# A nanobody against a GCN5 family acetyltransferase

A tryptophan in a loop between helices was the landmark of this site on a GCN5 family acetyltransferase from Gammaproteobacteria. Nearby, strands carrying arginines and hydrophobic side chains made up the other side of the site. All structures and binding changes described here were computed, and none was measured at the bench.

Target sequence: MQLVFNPASDARYAESLTLENMSAYYQSRGIEWDHQRFLESWQELDNFEICVDEERVGLVRFSYDQGETTYLRDFQLEPQFQGRGYGSKSISLIKQHARERVCSQIILRVFIENPAVQLYQAHGFSKSSENNGLMEMVCRL

Starting nanobody: QLQLVESGGGLVQAGGSMRLSCAASYNIINIEMGWHRQAPGKQRELVAKISDGRTSYADSVKGRFTISRDNTKNTVYLQMNSLKVEDTAVYYCAAYPISDYMGYWGQGTQVTVSS

Backbone model:
């Protein structure tokens, strides 16, 4: 079994998966999804599918501060593939991805009630700030 | 409950100036903020955004518009100079705590530039 990131071309899949996993958080906070801006972001971010043995299981999207920071802008696994250790394996590959770009850290933002906070903490991310229930976490490489 | 409230819009003559304000109900430190506009019959477009001291502008407003923020007042501003009739639109403030396609939006304020 091999988990890899392949370049993504299916923005519709990415939008649907993110909304499926995250919409309850957005609704509880009054956050509005901007479909047009999401489509524009597709051209601005570095987008990958997460694949296990040629099967698409999720999505990861990045932006970068060249030679300093990889920003993890979106990270989603399909619900049926959660709880199988793919999250942990994906984070290991995210770290490798950032090192290959000569970045010294990874930054992400996550809602404090999202159980993914514990996953990130277990993999070397620590809280750098919190504002209105949204946590910023940093992993030094 | 997060709220964004725009103010400062109205009627102005071409060549004139106007400053829009957007008051946030919570701390906007480390939050990307932006101004968008929507003219009649057109799609909403990004006008300016600000994140951690970095700003960017649509080509149509570069050199004429300046976005700024006062984190102590939780307020974002759009200074609009040398206004043109083409700048007529509803201007919306937006806050993007994670990504700029997921955000909080204000109600909008009308800017009308007359010749």

Residues are numbered sequentially along each chain, not by an antibody scheme. The tryptophan, target W33, lay against Y101 and M102 of the binder's CDR3, while CDR1 reached toward target N131 and N132. Each candidate was made from the best design so far, called the working design, and compared with it.

## CDR3 beside target R73

The first candidate carried S99->N in CDR3, where serine only grazed target R73. The predicted outcome was a gain of affinity, and N99 entered the working design. Asparagine hydrogen-bonded to the R73 backbone, although binder Y104 lost its hydrogen bond to the backbone of target R29. The longer amide probably reached a partner that serine could not.

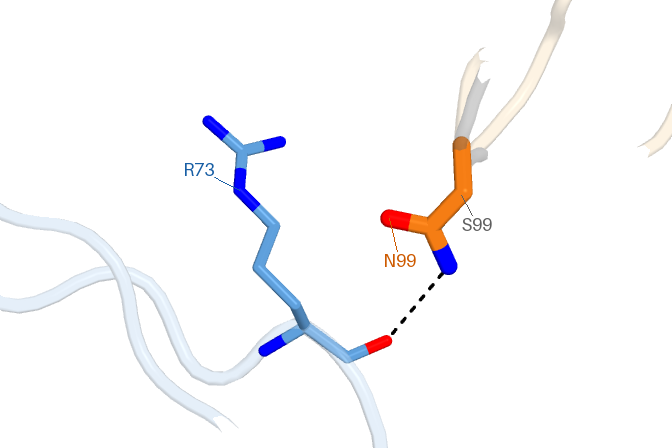
S99->N beside target R73, with the old side chain in gray, the new one in orange and target residues in blue. In every panel, a dashed line is a polar contact in that particular model; the text counts only contacts that most of the models share.

Next, N99->E replaced that backbone-bonded amide with an acid. Predicted binding hardly changed, and N99 stayed. Glutamate lay against target R73 and formed a salt bridge with it, but gave up the backbone hydrogen bond. The exchange seemed roughly even, perhaps because charged groups pay heavily to shed water before they pair.

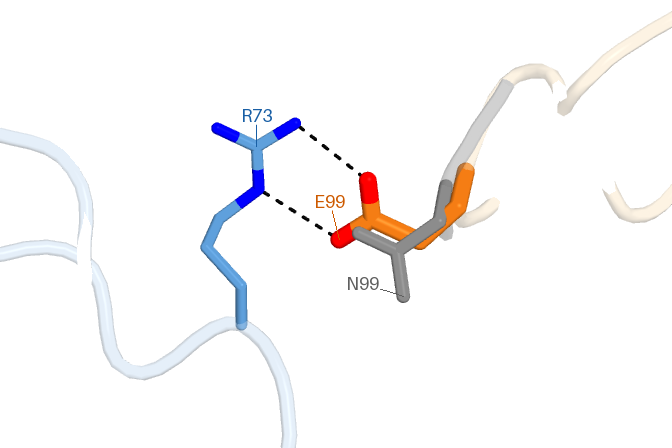
N99->E beside target R73.

## Contacts at target N131 and R37

The mutation I31->Y enlarged a CDR1 residue that had only brushed target N131. With it, the binder was expected to hold the target far more loosely, and the candidate was dropped. No reliable pose emerged. The slight original contact did not explain the loss, though a bulky ring may have disturbed the shape of CDR1.

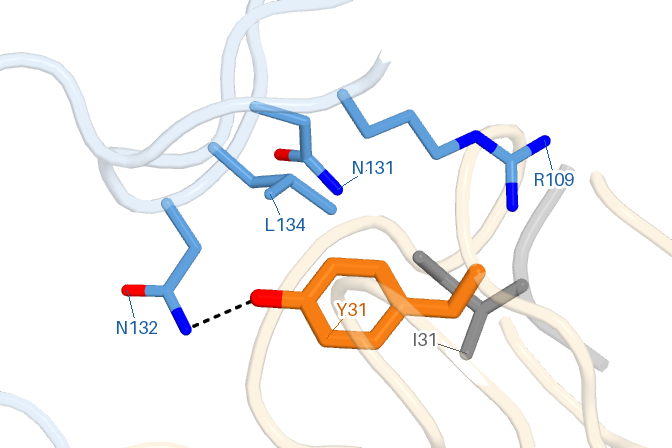
Binder I31->Y among target R109, N131, N132 and L134.

In CDR3, D100->Y removed an aspartate that rested on target R37 and formed a salt bridge with it, while sitting near the like charge of target E44. The prediction was a large loss of affinity, so D100 was kept. The new residue made a backbone hydrogen bond to R37 and touched target L45.

Contacts shifted elsewhere too. Binder E32 paired with target R37, and binder Y96 and Y101 gained hydrogen bonds to target D34 and D74, respectively. Meanwhile binder N99 lost its bond to target R73, and binder Y104 left target G30. The new contacts apparently could not replace the arrangement that aspartate had supported.

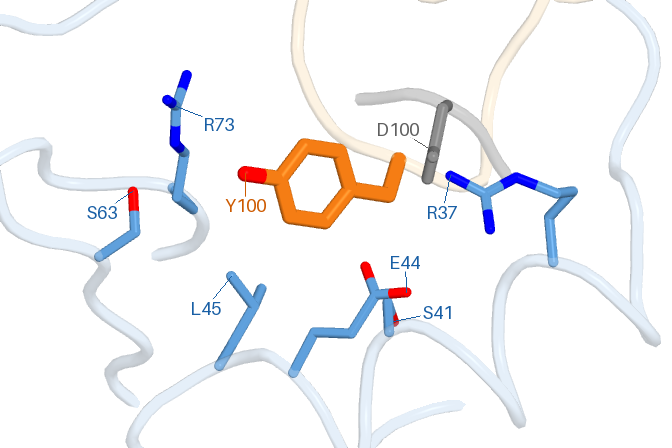
D100->Y with target R37, S41, E44, L45 and R73.

## The target loops around N131 and E32

The candidate N27->Y/Y104->L changed both CDR1 and CDR3. Binder N27 had rested against target N131 and made backbone hydrogen bonds to N131 and N132, while binder Y104 had covered target R29, G30 and I31. The pair hurt predicted binding and was set aside. Y27 retained only the backbone bond to N131, and L104 no longer reached R29. Either reduction in contact could have been responsible.

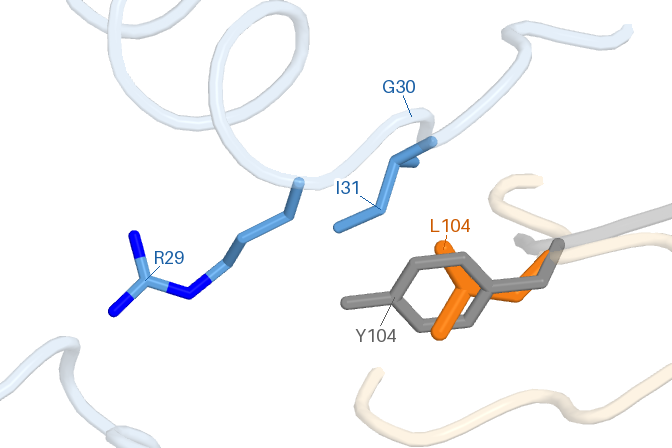
Y104->L against target R29, G30 and I31.

The mutation G103->A added a methyl group where the CDR3 backbone hydrogen-bonded to the backbone of target E32. Once it was in place, the binder was predicted to bind more tightly, and A103 was carried forward. The same bond persisted with no new contact, so the contacts did not explain the gain. Alanine is less flexible than glycine and may have steadied the backbone in its bound shape.

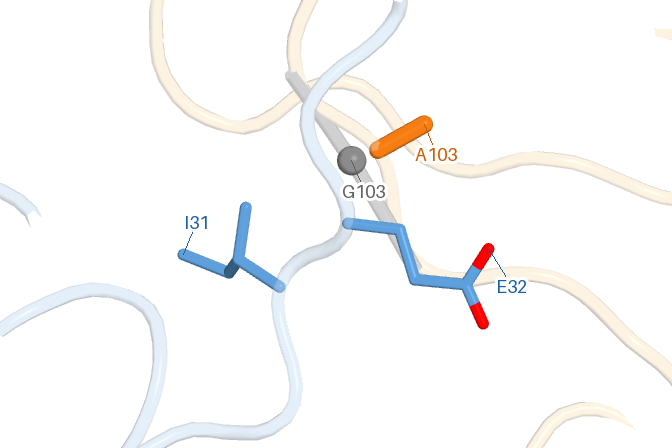
G103->A beside target I31 and E32.

## The surface around target F111

In P97->D/I98->Y, the CDR3 proline had made a backbone hydrogen bond to target R109, and the isoleucine had leaned on target F111 and L134. The computed result was a large loss of affinity, and neither mutation was kept. The complex could not be modelled with confidence. A charge beside a hydrophobic patch and an oversized ring were both plausible causes.

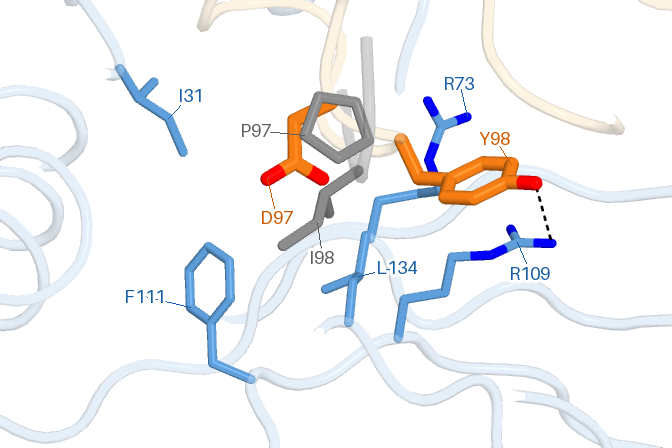
P97->D/I98->Y among target I31, R73, R109, F111 and L134.

The candidate I31->L/P97->A exchanged that proline, with its backbone bond to target R109, and the CDR1 isoleucine that skimmed target R109 and N131. Together they helped predicted binding, and both joined the working design. Binder L31 settled against target N131, and A97 against target I31 and F111.

Binder I98 also moved from target L134 to R109, binder N27 gained a hydrogen bond to target N131, and framework Q43 met target Q36, while binder M102 lost touch with target I31. Modest nonpolar side chains seemed to let the loops seat more closely, though neither mutation could be credited separately.

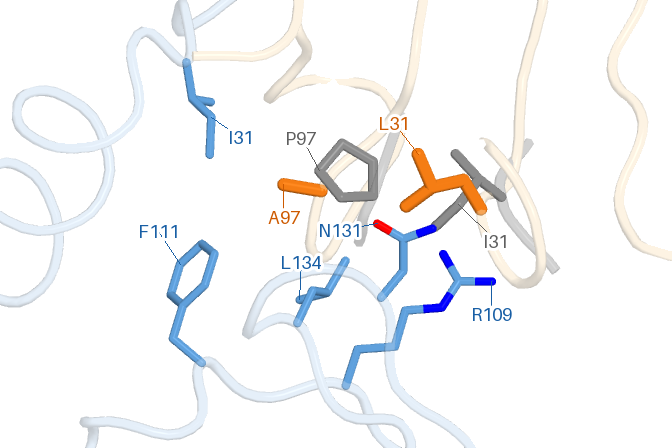
Binder I31->L/P97->A with target I31, R109, F111, N131 and L134.

## CDR3 across the target's strands and loop

The pair N99->T/Y104->L altered the residue bonded to the backbone of target R73 and the ring lying over target R29, G30 and I31. This binder was expected to bind far more loosely and was discarded. Its pose was uncertain. Threonine may have been too short for the hydrogen bond, and leucine had already fallen short of R29 in an earlier candidate, but neither was tested alone.

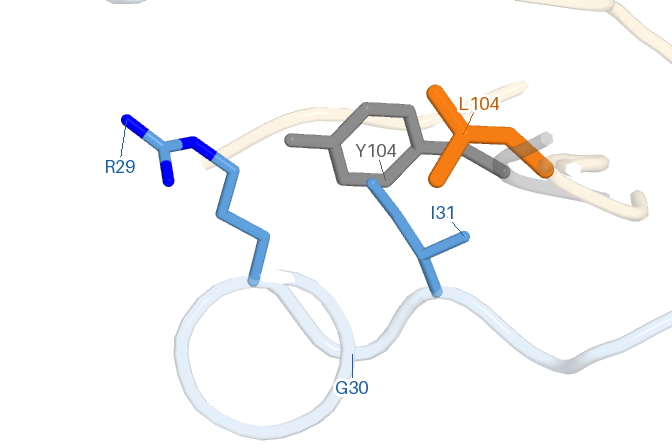
Y104->L near target R29, G30 and I31.

The single mutation I98->F put a ring where isoleucine had nestled against target R109 and F111. Predicted affinity fell sharply, and I98 remained. Phenylalanine touched R109 but not F111. Binder A97 also lost F111, and binder N27 lost a hydrogen bond to target N131. The ring probably fitted poorly and displaced its neighbours, which suggested that shape mattered here as well as hydrophobicity.

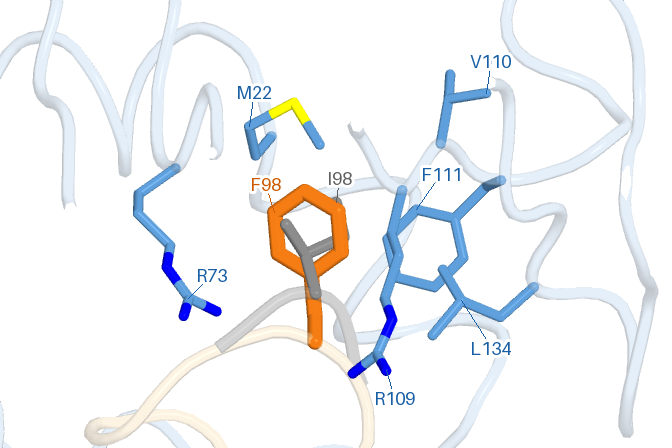
I98->F among target M22, R73, R109, F111 and L134.

## CDR1 along target S129 to N132

The mutation Y26->R replaced a binder tyrosine that lay against target N132 and hydrogen-bonded to it. It made little difference to predicted binding, and the working design kept Y26. Arginine made only glancing contact with N132, so the tyrosine's interactions probably contributed little.

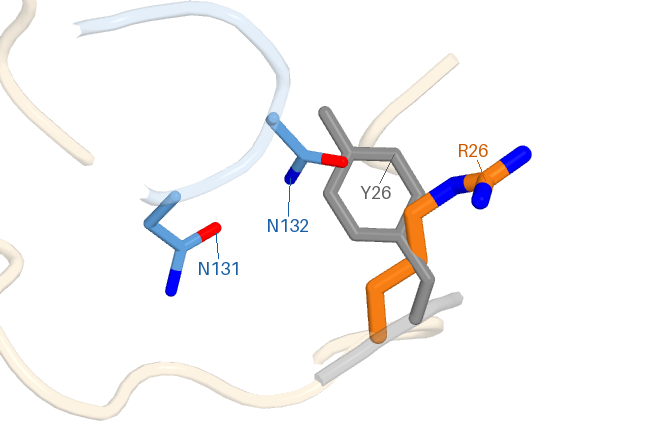
Binder Y26->R beside target N131 and N132.

Further along CDR1, N30->R lengthened a side chain that had rested on target S129. With arginine there, modelled binding was much weaker, and N30 was retained. No dependable pose was available to show why. A long, positive side chain may have crowded the strand or been repelled by target R109.

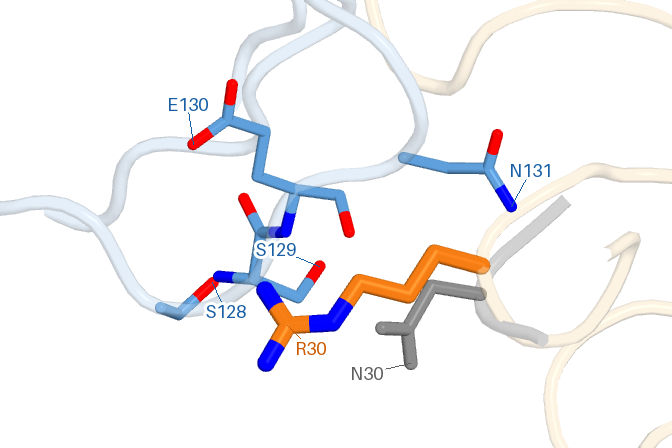
N30->R, laid onto the working design's pose, with target S128, S129, E130 and N131.

The candidate L31->S/I98->V shortened the binder's leucine at target N131 and its isoleucine at target R109 and F111. The predicted outcome was a steep loss of affinity, and both mutations were left behind. The binder could not be placed reliably. Smaller side chains may have left gaps at either position or both.

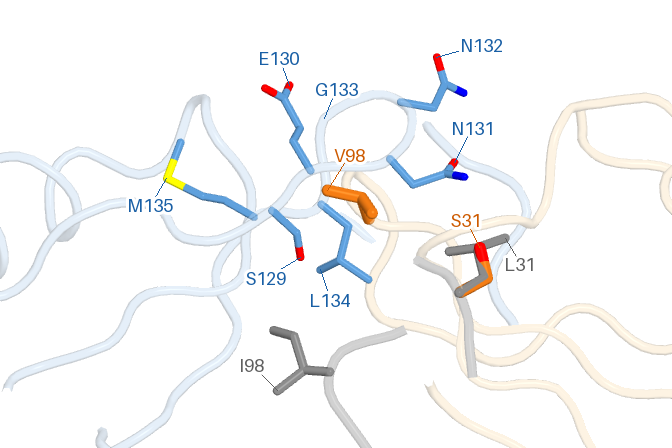
L31->S/I98->V, laid onto the working design's pose, along target S129 to M135.

## The binder's tyrosines

The mutation Y104->E put an acid in place of the CDR3 ring covering target R29, G30 and I31. It badly hurt predicted binding and was not kept. Although R29 offered a possible charge partner, no convincing pose appeared. This stretch probably favored a broad ring, a reading consistent with both candidates that had carried leucine here.

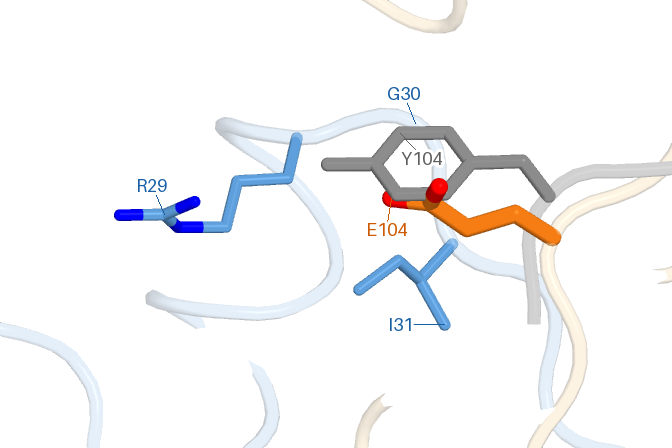
Y104->E beside target R29, G30 and I31.

At the start of CDR3, Y96->K changed a residue that scarcely reached target L134. The resulting binder was predicted to bind far more loosely, so Y96 stayed. Its placement was unreliable, and so small a lost contact did not account for the effect. The ring may have supported CDR3 itself, or lysine may have been unwelcome near the target's arginines.

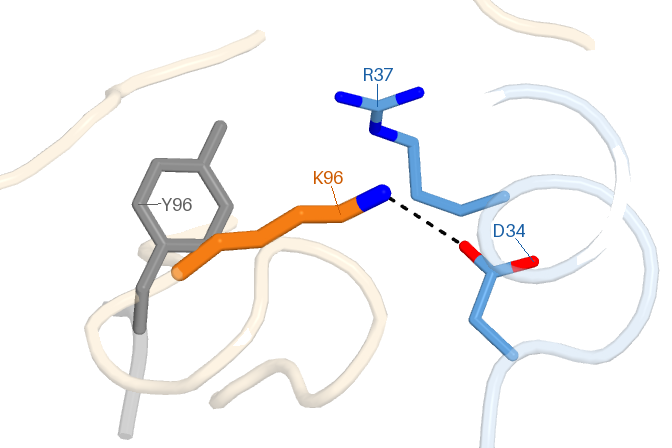
Y96->K with target D34 and R37.

In Y26->H/Y101->H, binder Y26 had touched and hydrogen-bonded to target N132. Binder Y101 had sat among target W33, R37, F38 and S41, with a hydrogen bond to target R61 and a backbone pairing with target D34. A large loss of affinity was predicted, and both tyrosines were kept. The new contacts could not be assigned with confidence. Since position 26 had tolerated arginine, the smaller ring at 101 was the likelier cause, although it was not isolated.

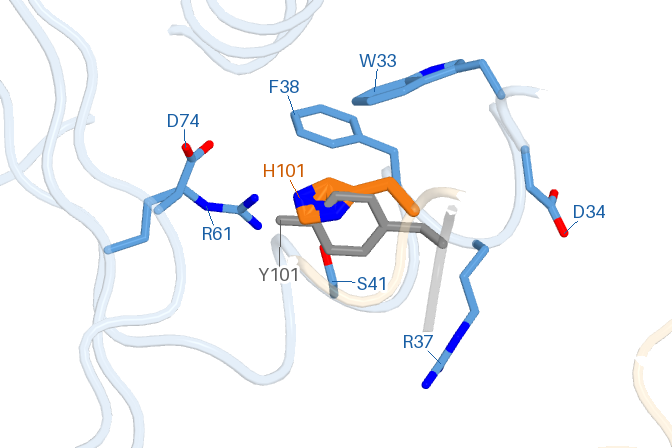
Y101->H among target W33, D34, R37, F38, S41 and R61.

## The whole interface

The best design overall carried I31->L/P97->A/S99->N/G103->A. Its predicted binding was far better than that of the start, and its interface was modelled with confidence.

Final sequence: QLQLVESGGGLVQAGGSMRLSCAASYNIINLEMGWHRQAPGKQRELVAKISDGRTSYADSVKGRFTISRDNTKNTVYLQMNSLKVEDTAVYYCAAYAINDYMAYWGQGTQVTVSS

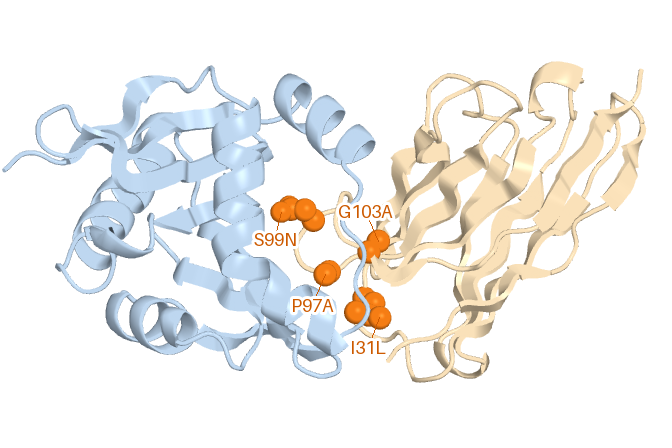
The final complex, with the target in pale blue, the binder in pale orange and side chains that differ from the start as orange spheres.

The predictions favored a binder whose CDR3 carried the interface. Against target F111, they preferred a small nonpolar residue at binder position 97 and isoleucine at 98. Position 99 suited a polar side chain long enough to reach target R73, either asparagine or glutamate, and 100 suited an aspartate paired with target R37. Around the target's W33 loop, the favored arrangement had tyrosines at 101 and 104 and alanine on the paired backbone at 103. Binder M102 also touched W33, and binder R44 and R54 formed salt bridges with target D34 and D65, but these were never varied.

In CDR1, the predictions favored asparagines at 27 and 30 and leucine at 31, along target S129 to N131, while 26 tolerated arginine. The preferences at 27, 97 and 101, and for leucine at 31, rested on paired mutations and were less certain.

The predictions argued against aromatic rings at binder positions 31, 98 and 100, and against arginine at 30, lysine at 96 and glutamate at 104. On this surface they favored small adjustments of fit that preserved the backbone hydrogen bonds over added bulk or charge.